# Designing a nanobody against spermine synthase

The target is spermine synthase from Paenibacillaceae: MAKEISKYSEIAVYEAAQLYGETGRFRFLQFGEDAVQGAVDLRRPERIVLEYPRAIMALMEHGSPAFRDVFIIGHGIGTLAAHYPEKRFVTAELDDKVVELSRAFFGYAGDNVIVGDGRKVLEQQVSGSLDYIVLDAFTKEGTPPHLTTLEFFAAVREKLRPRGAVILNLMGRPAGDKRIGPVYTTLREVFPYARAFYLPDRDAAEASGLRNILLVGSGCGIETPGSRNMAGFVELEIEPGYILRDRRPRGQAEDTGI

The starting nanobody, numbered sequentially along its chain, is: QVQLQESGGGLVQAGGSLRLSCAASGSSFSFYDMGWYRQAPGKLRELVAAIASGGSIQYADSVKGRFTISRDNAKNTVYLQMNSLKAEDTAVYYCNAQRLRGRKLSDYWGQGTQVTVSS

A model of the two together, with the target as the first chain:
Amino acid sequence: MAKEISKYSEIAVYEAAQLYGETGRFRFLQFGEDAVQGAVDLRRPERIVLEYPRAIMALMEHGSPAFRDVFIIGHGIGTLAAHYPEKRFVTAELDDKVVELSRAFFGYAGDNVIVGDGRKVLEQQVSGSLDYIVLDAFTKEGTPPHLTTLEFFAAVREKLRPRGAVILNLMGRPAGDKRIGPVYTTLREVFPYARAFYLPDRDAAEASGLRNILLVGSGCGIETPGSRNMAGFVELEIEPGYILRDRRPRGQAEDTGI
Amino acid sequence: QVQLQESGGGLVQAGGSLRLSCAASGSSFSFYDMGWYRQAPGKLRELVAAIASGGSIQYADSVKGRFTISRDNAKNTVYLQMNSLKAEDTAVYYCNAQRLRGRKLSDYWGQGTQVTVSS
């Protein structure tokens, strides 16, 4: 379909005749060789094809059925925002080519995407104004480090309403992952309630492999639907790690980011 | 990791039949969505038949009723039975194995096997 090279990644749009054990006509946005950022069922465009967006939607709807204000870091094809056209979504996306492709090939129609660094765009939002903040930013090196620090989560807490929540979509292993533990522990330093979820694989050969791991942090108890209502995601016990902090830039002012 | 090896291609008279096989290496074959594609010179690769891990089957309109895809998970093999062959079926036939897990796409292709249908 298309292949673009941005200043951040190689981006491609592909079609497939089958996906997730069923035949059909599917289109997906891919970074690099194998990192899918979004997919649409061309025969049923309203369908939410990927599991992790469905799990995030279930978490938001169950936690606050009347939610209205959501901030997203990482646009992909715009799946979450497009699903809720009557709610107030704002998305930060670093790569303007991602926004262009979402419009050209995935039909994204909203004008609610701000091109920029997710942390800087979040800091411009009105304090206490958001029901949810969703971190769905992923590079070939994983989640950007400046989006998983104590200082970042403090900024997230400031922008959330008192009963609001942050939802992080991370890639990691369900056991022994060197990245997930520190992120979870850092999240818990800011949010008194935190829970983690992952999608088990029926294939025993892949039981310990990388997959989506969802972390949720809130000032309130986190209630969830059962796993059948979360696209198969089940709770994950996370071993504590160390606290992640912003890196100190050499010779730079205190108000610089990474 | 999956390696795919097609076999069964060759030269056949119009109206004849061929059976293609694709042997897959590795474990987890039953979780892959399998398919046959073909490419004639100067044309884009096109779907011929797909058989998903969940059992659903899809055919290109040009082969429906003439070709049958099947799989044997115990033998890690997918088959394409091609009957009533026509000159327009002349192409290199490729086996494909695909699986999406969260964000990770696994997409493997064989080297292809030539099918030539003579008049």
């Amino acid at each position: 379909m298309a292949k673009e090279i941005s200043k951040y990644s190689e981006i491609a749009v592909y079609e497939a005749a089958q996906l997730y054990g069923e035949t059909g006509r599917f289109r997906f946005l891919q970074f690099g060789e194998d990192a899918v950022q979004g997919a649409v069922d061309l025969r049923r465009p309203e369908r939410i094809v990927l599991e992790y967006p469905r799990a995030i939607m279930a978490l938001m709807e169950h936690g606050s059925p009347a939610f209205r204000d959501v901030f997203i870091i990482g646009h992909g094809i715009g799946t979450l925002a497009a699903h809720y056209p009557e709610k107030r979504f704002v998305t930060a996306e670093l790569d303007d080519k991602v926004v262009e492709l979402s419009r050209a090939f995935f039909g994204y129609a909203g004008d609610n995407v701000i091109v920029g660094d997710g942390r800087k765009v979040l800091e411009q939002q009105v304090s206490g104004s958001l029901d949810y903040i969703v971190l769905d930013a992923f590079t070939k090196e994983g989640t950007p480090p400046h989006l998983t620090t104590l200082e970042f989560f403090a900024a997230v807490r400031e922008k959330l309403r008192p009963r609001g929540a942050v939802i992080l979509n991370l890639m990691g292993r369900p056991a022994g992952d060197k990245r997930i533990g520190p992120v979870y522990t850092t999240l818990r330093e800011v949010f008194p309630y935190a829970r983690a979820f992952y999608l088990p694989d029926r294939d025993a050969a892949e039981a310990s492999g990388l997959r989506n791991i969802l972390l949720v942090g809130s000032g309130c108890g986190i209630e969830t639907p059962g796993s059948r209502n979360m696209a198969g995601f089940v709770e994950l016990e996370i071993e504590p790690g160390y606290i992640l902090r912003d890196r100190r830039p050499r010779g730079q002012a205190e108000d610089t980011g990474i | 990791q999956v390696q795919l090896q097609e076999s069964g291609g060759g030269l056949v008279q119009a109206g004849g039949s061929l059976r293609l096989s694709c042997a897959a290496s590795g474990s987890s074959f039953s979780f892959y969505d399998m398919g046959w594609y073909r490419q004639a010179p100067g044309k884009l690769r096109e779907l011929v038949a797909a058989i998903a891990s969940g059992g659903s089957i899809q055919y290109a309109d040009s082969v429906k009723g003439r070709f049958t895809i099947s799989r044997d998970n115990a033998k890690n093999t997918v088959y394409l039975q091609m009957n009533s062959l026509k000159a327009e079926d002349t192409a290199v036939y490729y086996c494909n194995a695909q699986r999406l897990r969260g964000r990770k796409l696994s997409d493997y292709w064989g080297q292809g096997t030539q099918v030539t249908v003579s008049s």

All structures and outcomes here are computed, not measured.

## The CDR loops

What happens if we mutate Q to N at position 58 and R to Y at 103? The binder's Q58 hydrogen-bonds to target A17, G24 and R43, while its R103 forms a salt bridge with target D136. Predicted affinity decreases. Y103 finds hydrogen bonds to target Y52, D136 and N169, but the salt bridge goes, and the shorter N58 loses its hydrogen bonds. Either loss could be responsible.

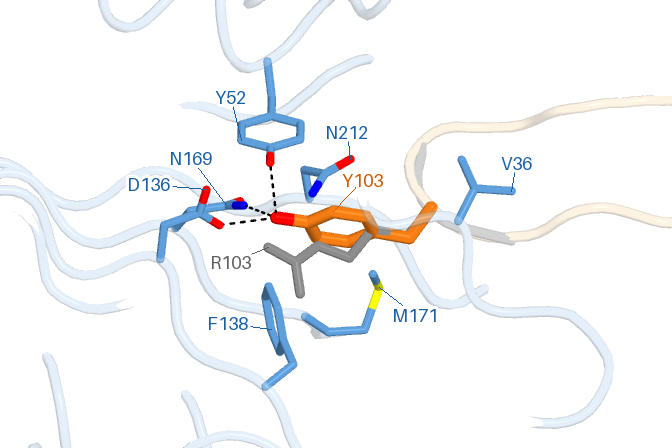
R to Y at position 103 near target Y52, D136 and N169, with the old side chain gray, the new one orange and target residues blue. Here and below, any dashes link polar atoms that lie close in one sampled model; the discussion ignores those that don't recur across predictions.

What about Q to L at position 98, where the glutamine only grazes target A16, Q18 and L19? This candidate is a better predicted binder and becomes the reference, the design to beat. L98 rests against target L19, and the binder's Y37 and N96 gain hydrogen bonds to target Q18. A nonpolar side chain probably suits this greasy neighbor better than an amide does.

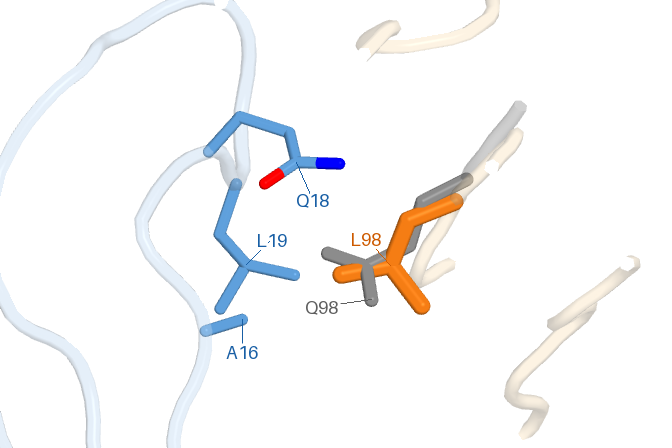
Q to L at position 98, beside target A16, Q18 and L19.

The binder's F31 lies against target R202 and D203, so how does F to R at position 31 fare? Predicted affinity is essentially unchanged, and the reference stays. R31 hardly reaches either residue and forms no salt bridge. A nearby acid does not guarantee an ion pair.

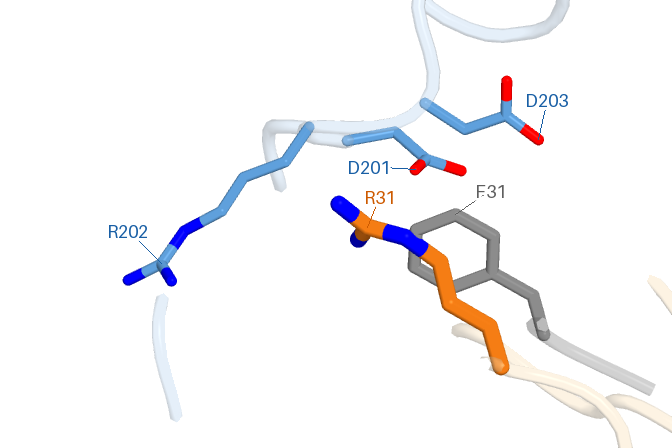
F to R at position 31, near target D201, R202 and D203.

## CDR3 and the target's nonpolar patch

Suppose we mutate L to I at position 100 and R to T at 103? L100 touches target L19, Y20, V36 and L50; R103 reaches target D136, F138 and M171. Predicted affinity increases, and both mutations enter the reference. I100 exchanges target L50 for F28, while T103 gives up the salt bridge, hydrogen-bonds to target N212 and keeps its backbone bond to V36. These branched side chains may fit more snugly, though we cannot divide the credit.

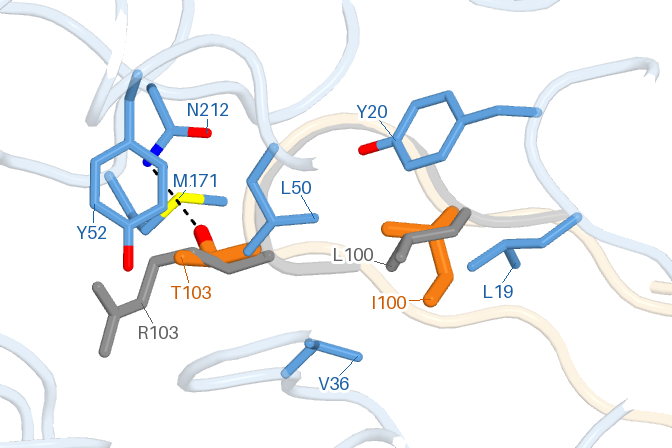
L to I at position 100 and R to T at 103, among target L19, Y20, V36 and N212.

Now take T to K at position 103 and L to F at 105: what follows? T103 bonds to target N212, and L105 nestles against target F28, Q30 and D34 through V36. The candidate is a much poorer predicted binder, so we keep the reference. K103 forms a salt bridge with target D136, but the binder's L98 and I100 both lose target F28. The bulkier F105 may be disturbing that cluster.

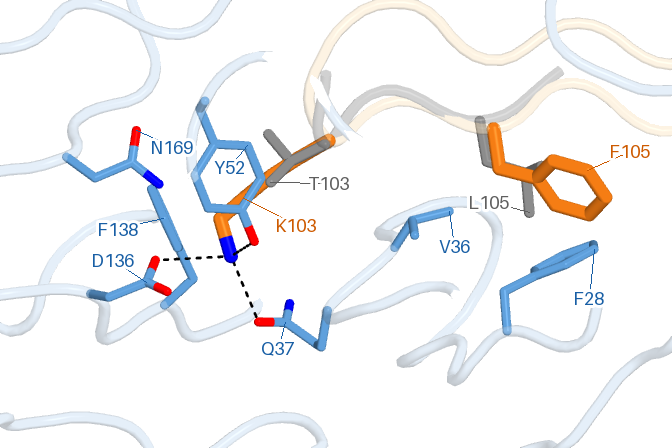
T to K at position 103 and L to F at 105, near target F28, V36 and D136.

## Around the target's G21 and D203 loops

What comes of mutating F to M at position 31, S to D at 53, S to Y at 56 and R to G at 99? Binder F31 touches target R202 and D203, S53 skims G21, S56 hydrogen-bonds to T23, and R99 pairs with D201 and D203. Predicted affinity decreases sharply, and the candidate is dropped. No reliable binding arrangement emerges, so there are no new contacts to read. Losing the salt bridges or crowding target T23 are possible causes.

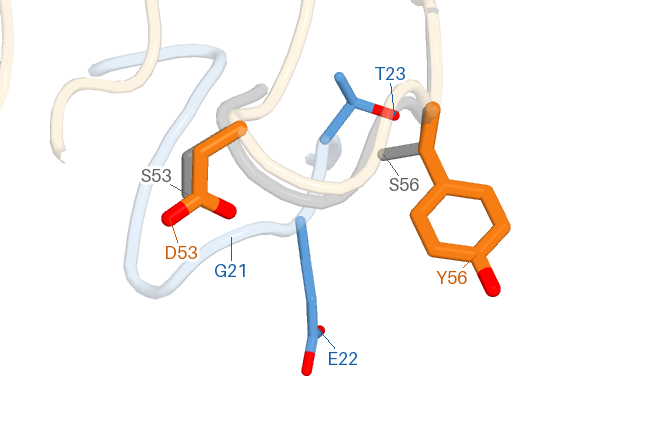
S to D at position 53 and S to Y at 56, laid onto the earlier design's pose beside target G21, E22 and T23.

And F to K at position 31 with G to S at 54? F31 leans on target R202 and D203, and G54 shares a backbone hydrogen bond with target G21. We get a poorer predicted binder and set it aside. K31 has no lasting contact. S54 still bonds to target G21, but binder S56 and Q58 each lose a contact, suggesting a shift in CDR2.

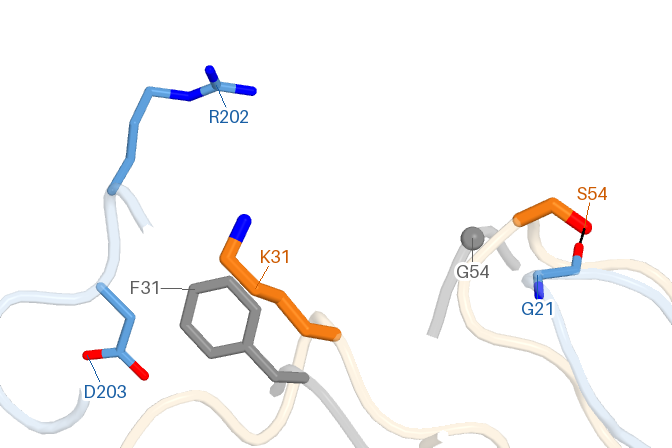
F to K at position 31 and G to S at 54, near target G21, R202 and D203.

What if we mutate D to S at position 33, I to L at 57, R to Y at 101 and K to L at 104? Binder D33 hydrogen-bonds to the backbone of target Y20 and G21, and R101 pairs with target E206; I57 and K104 merely brush target T23 and D34. Predicted affinity decreases greatly, leaving the reference in place. Y101 spreads over target E51 and L199 through D201, L104 meets M171, and L57 bonds to T23. Those gains apparently cannot offset losses that include the salt bridge and D33's hydrogen bonds.

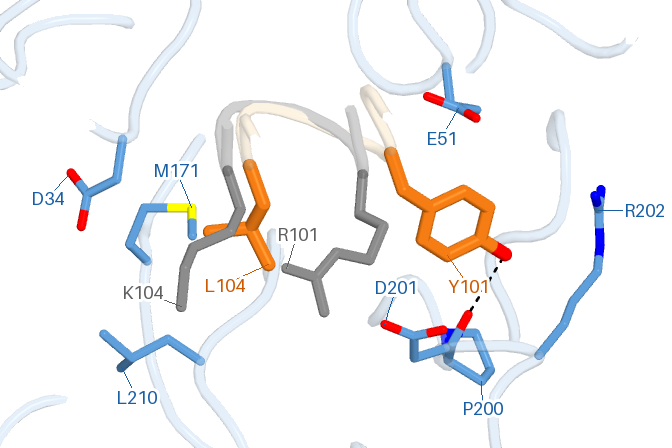
R to Y at position 101 and K to L at 104, near target E51, M171, P200 and D201.

## Across the interface

How do L to Q at position 98, I to L at 100, T to R at 103 and S to G at 106 work together? Binder L98 and I100 share target L19 and F28, T103 holds N212, and S106 has no regular partner. This is a far poorer predicted binder, and it is discarded. It amounts to the starting design plus G106. The salt bridge to target D136 returns, but positions 98 and 100 release F28, plausibly loosening the nonpolar cluster.

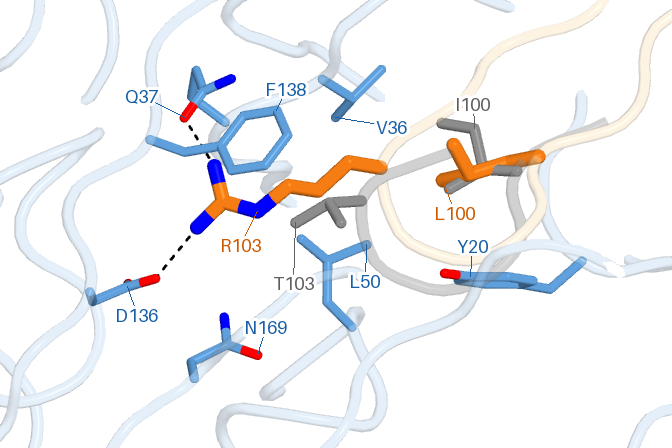
I to L at position 100 and T to R at 103, near target Y20, V36 and D136.

Binder S28 hydrogen-bonds to target D203, and F31 covers R202 and D203; what of S to K at position 28 with F to W at 31? Predicted affinity holds about level, so neither is adopted. K28 finds no partner, but binder S27 takes over the hydrogen bond and W31 keeps the same neighbors. This edge seems adaptable.

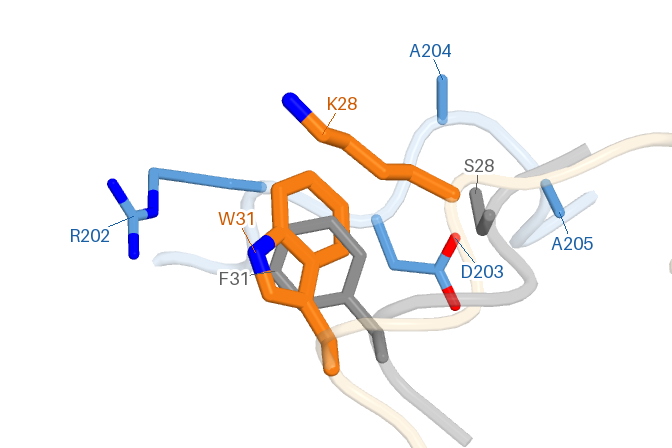
S to K at position 28 and F to W at 31, beside target R202 and D203.

What do you expect from S to T at position 28, A to S at 52, G to R at 54 and D to N at 107? Binder S28 bonds to target D203, A52 touches G21 and E22, G54 bonds to G21, and D107 is just within reach of F28 and Q30. Predicted affinity increases, and all four join the reference. T28 keeps its bond, S52 adds one to target G21's backbone, R54 lies against G21, and N107 stays peripheral. The new hydroxyl may help, as may adding positive charge near acidic target E22, but no mutation is tested alone.

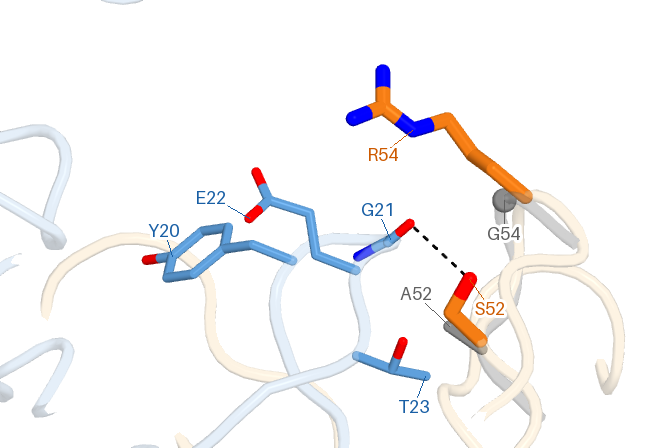
A to S at position 52 and G to R at 54, against target G21, E22 and T23.

What about G to N at position 102, where the glycine's backbone bonds to target E51? The candidate is a poorer predicted binder and is not kept. N102 bonds to target L199 and N212, but the E51 backbone bond disappears, and binder T103 loses target M171 and its backbone bond to N212. Glycine probably permits a turn that a side chain disturbs.

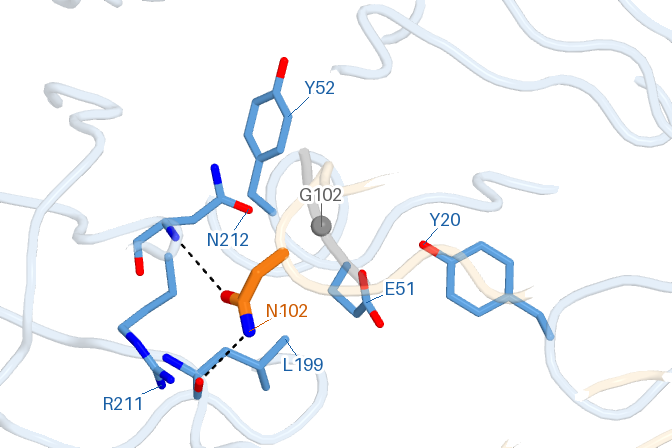
G to N at position 102, among target E51, L199, R211 and N212.

Where do we land with F to L at position 31, R to G at 54, I to L at 100 and T to R at 103? Binder F31 touches target R202 and D203, R54 touches G21, I100 reaches F28, and T103 bonds to N212. Predicted affinity decreases, so the reference stands. L31 retains only D203, G54 scarcely meets G21, and L100 loses F28. R103 regains D136, apparently too little compensation.

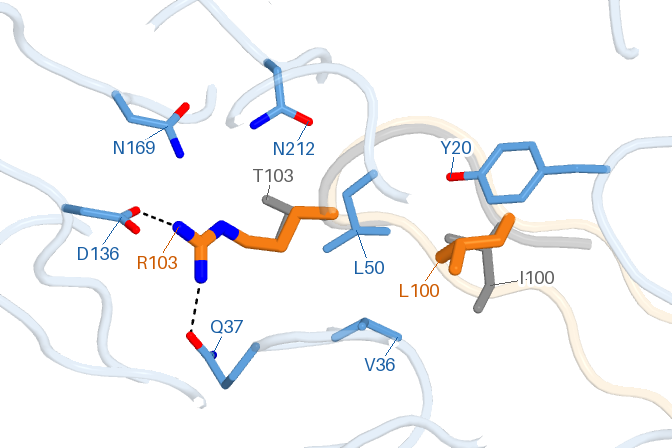
I to L at position 100 and T to R at 103, near target V36, L50, D136 and N212.

What happens with D to I at position 33 and I to F at 100? D33 bonds to the backbone of target Y20 and G21; I100 sits among target L19, Y20, F28 and V36. We get a much poorer predicted binder, also rejected, whose placement on the target is too uncertain to interpret. Isoleucine cannot make aspartate's side-chain hydrogen bonds, and phenylalanine may overfill the patch.

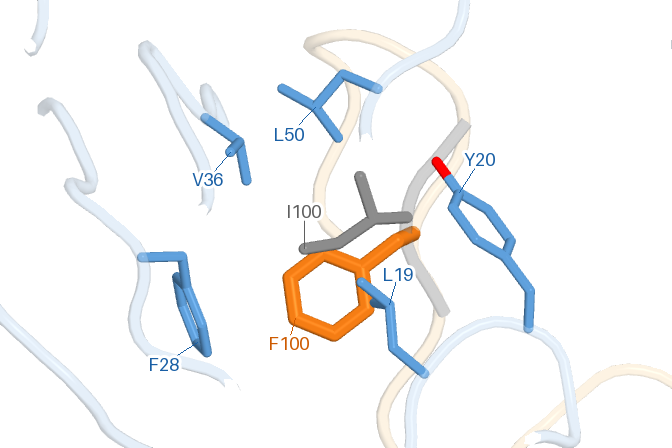
I to F at position 100, beside target L19, Y20, F28 and V36.

## What the target wants

The best design, a far better predicted binder than the start, carries T28, S52, R54, L98, I100, T103 and N107: QVQLQESGGGLVQAGGSLRLSCAASGSTFSFYDMGWYRQAPGKLRELVAAISSRGSIQYADSVKGRFTISRDNAKNTVYLQMNSLKAEDTAVYYCNALRIRGTKLSNYWGQGTQVTVSS

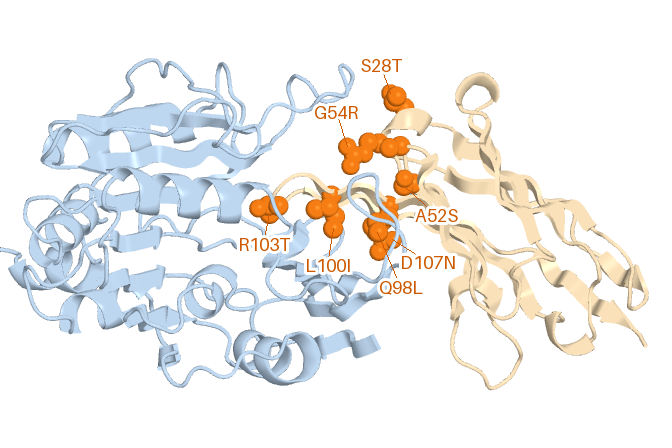
The final complex, with the target pale blue, the binder pale orange and side chains that differ from the start as orange spheres.

The predictions favor aliphatic side chains at binder positions 98, 100 and 105, gathered around target L19, Y20, F28 and V36. The evidence is cleanest for leucine at 98 and glycine at 102, each tested alone. Threonine at 103, facing target N212, accompanies higher predicted affinity than long basic residues reaching for D136.

Around this core, the favored design uses binder D33, S52, S56 and Q58 to hydrogen-bond with the target's Y20 to G24 loop, and basic residues at 99, 101 and 104 to meet target D201 and E206. Binder positions 28 and 31 appear more tolerant. The predictions caution against aromatic bulk at 100 or 105, shortening Q58, and removing the charges at 33, 99 or 101, although each of these was tested only alongside other mutations.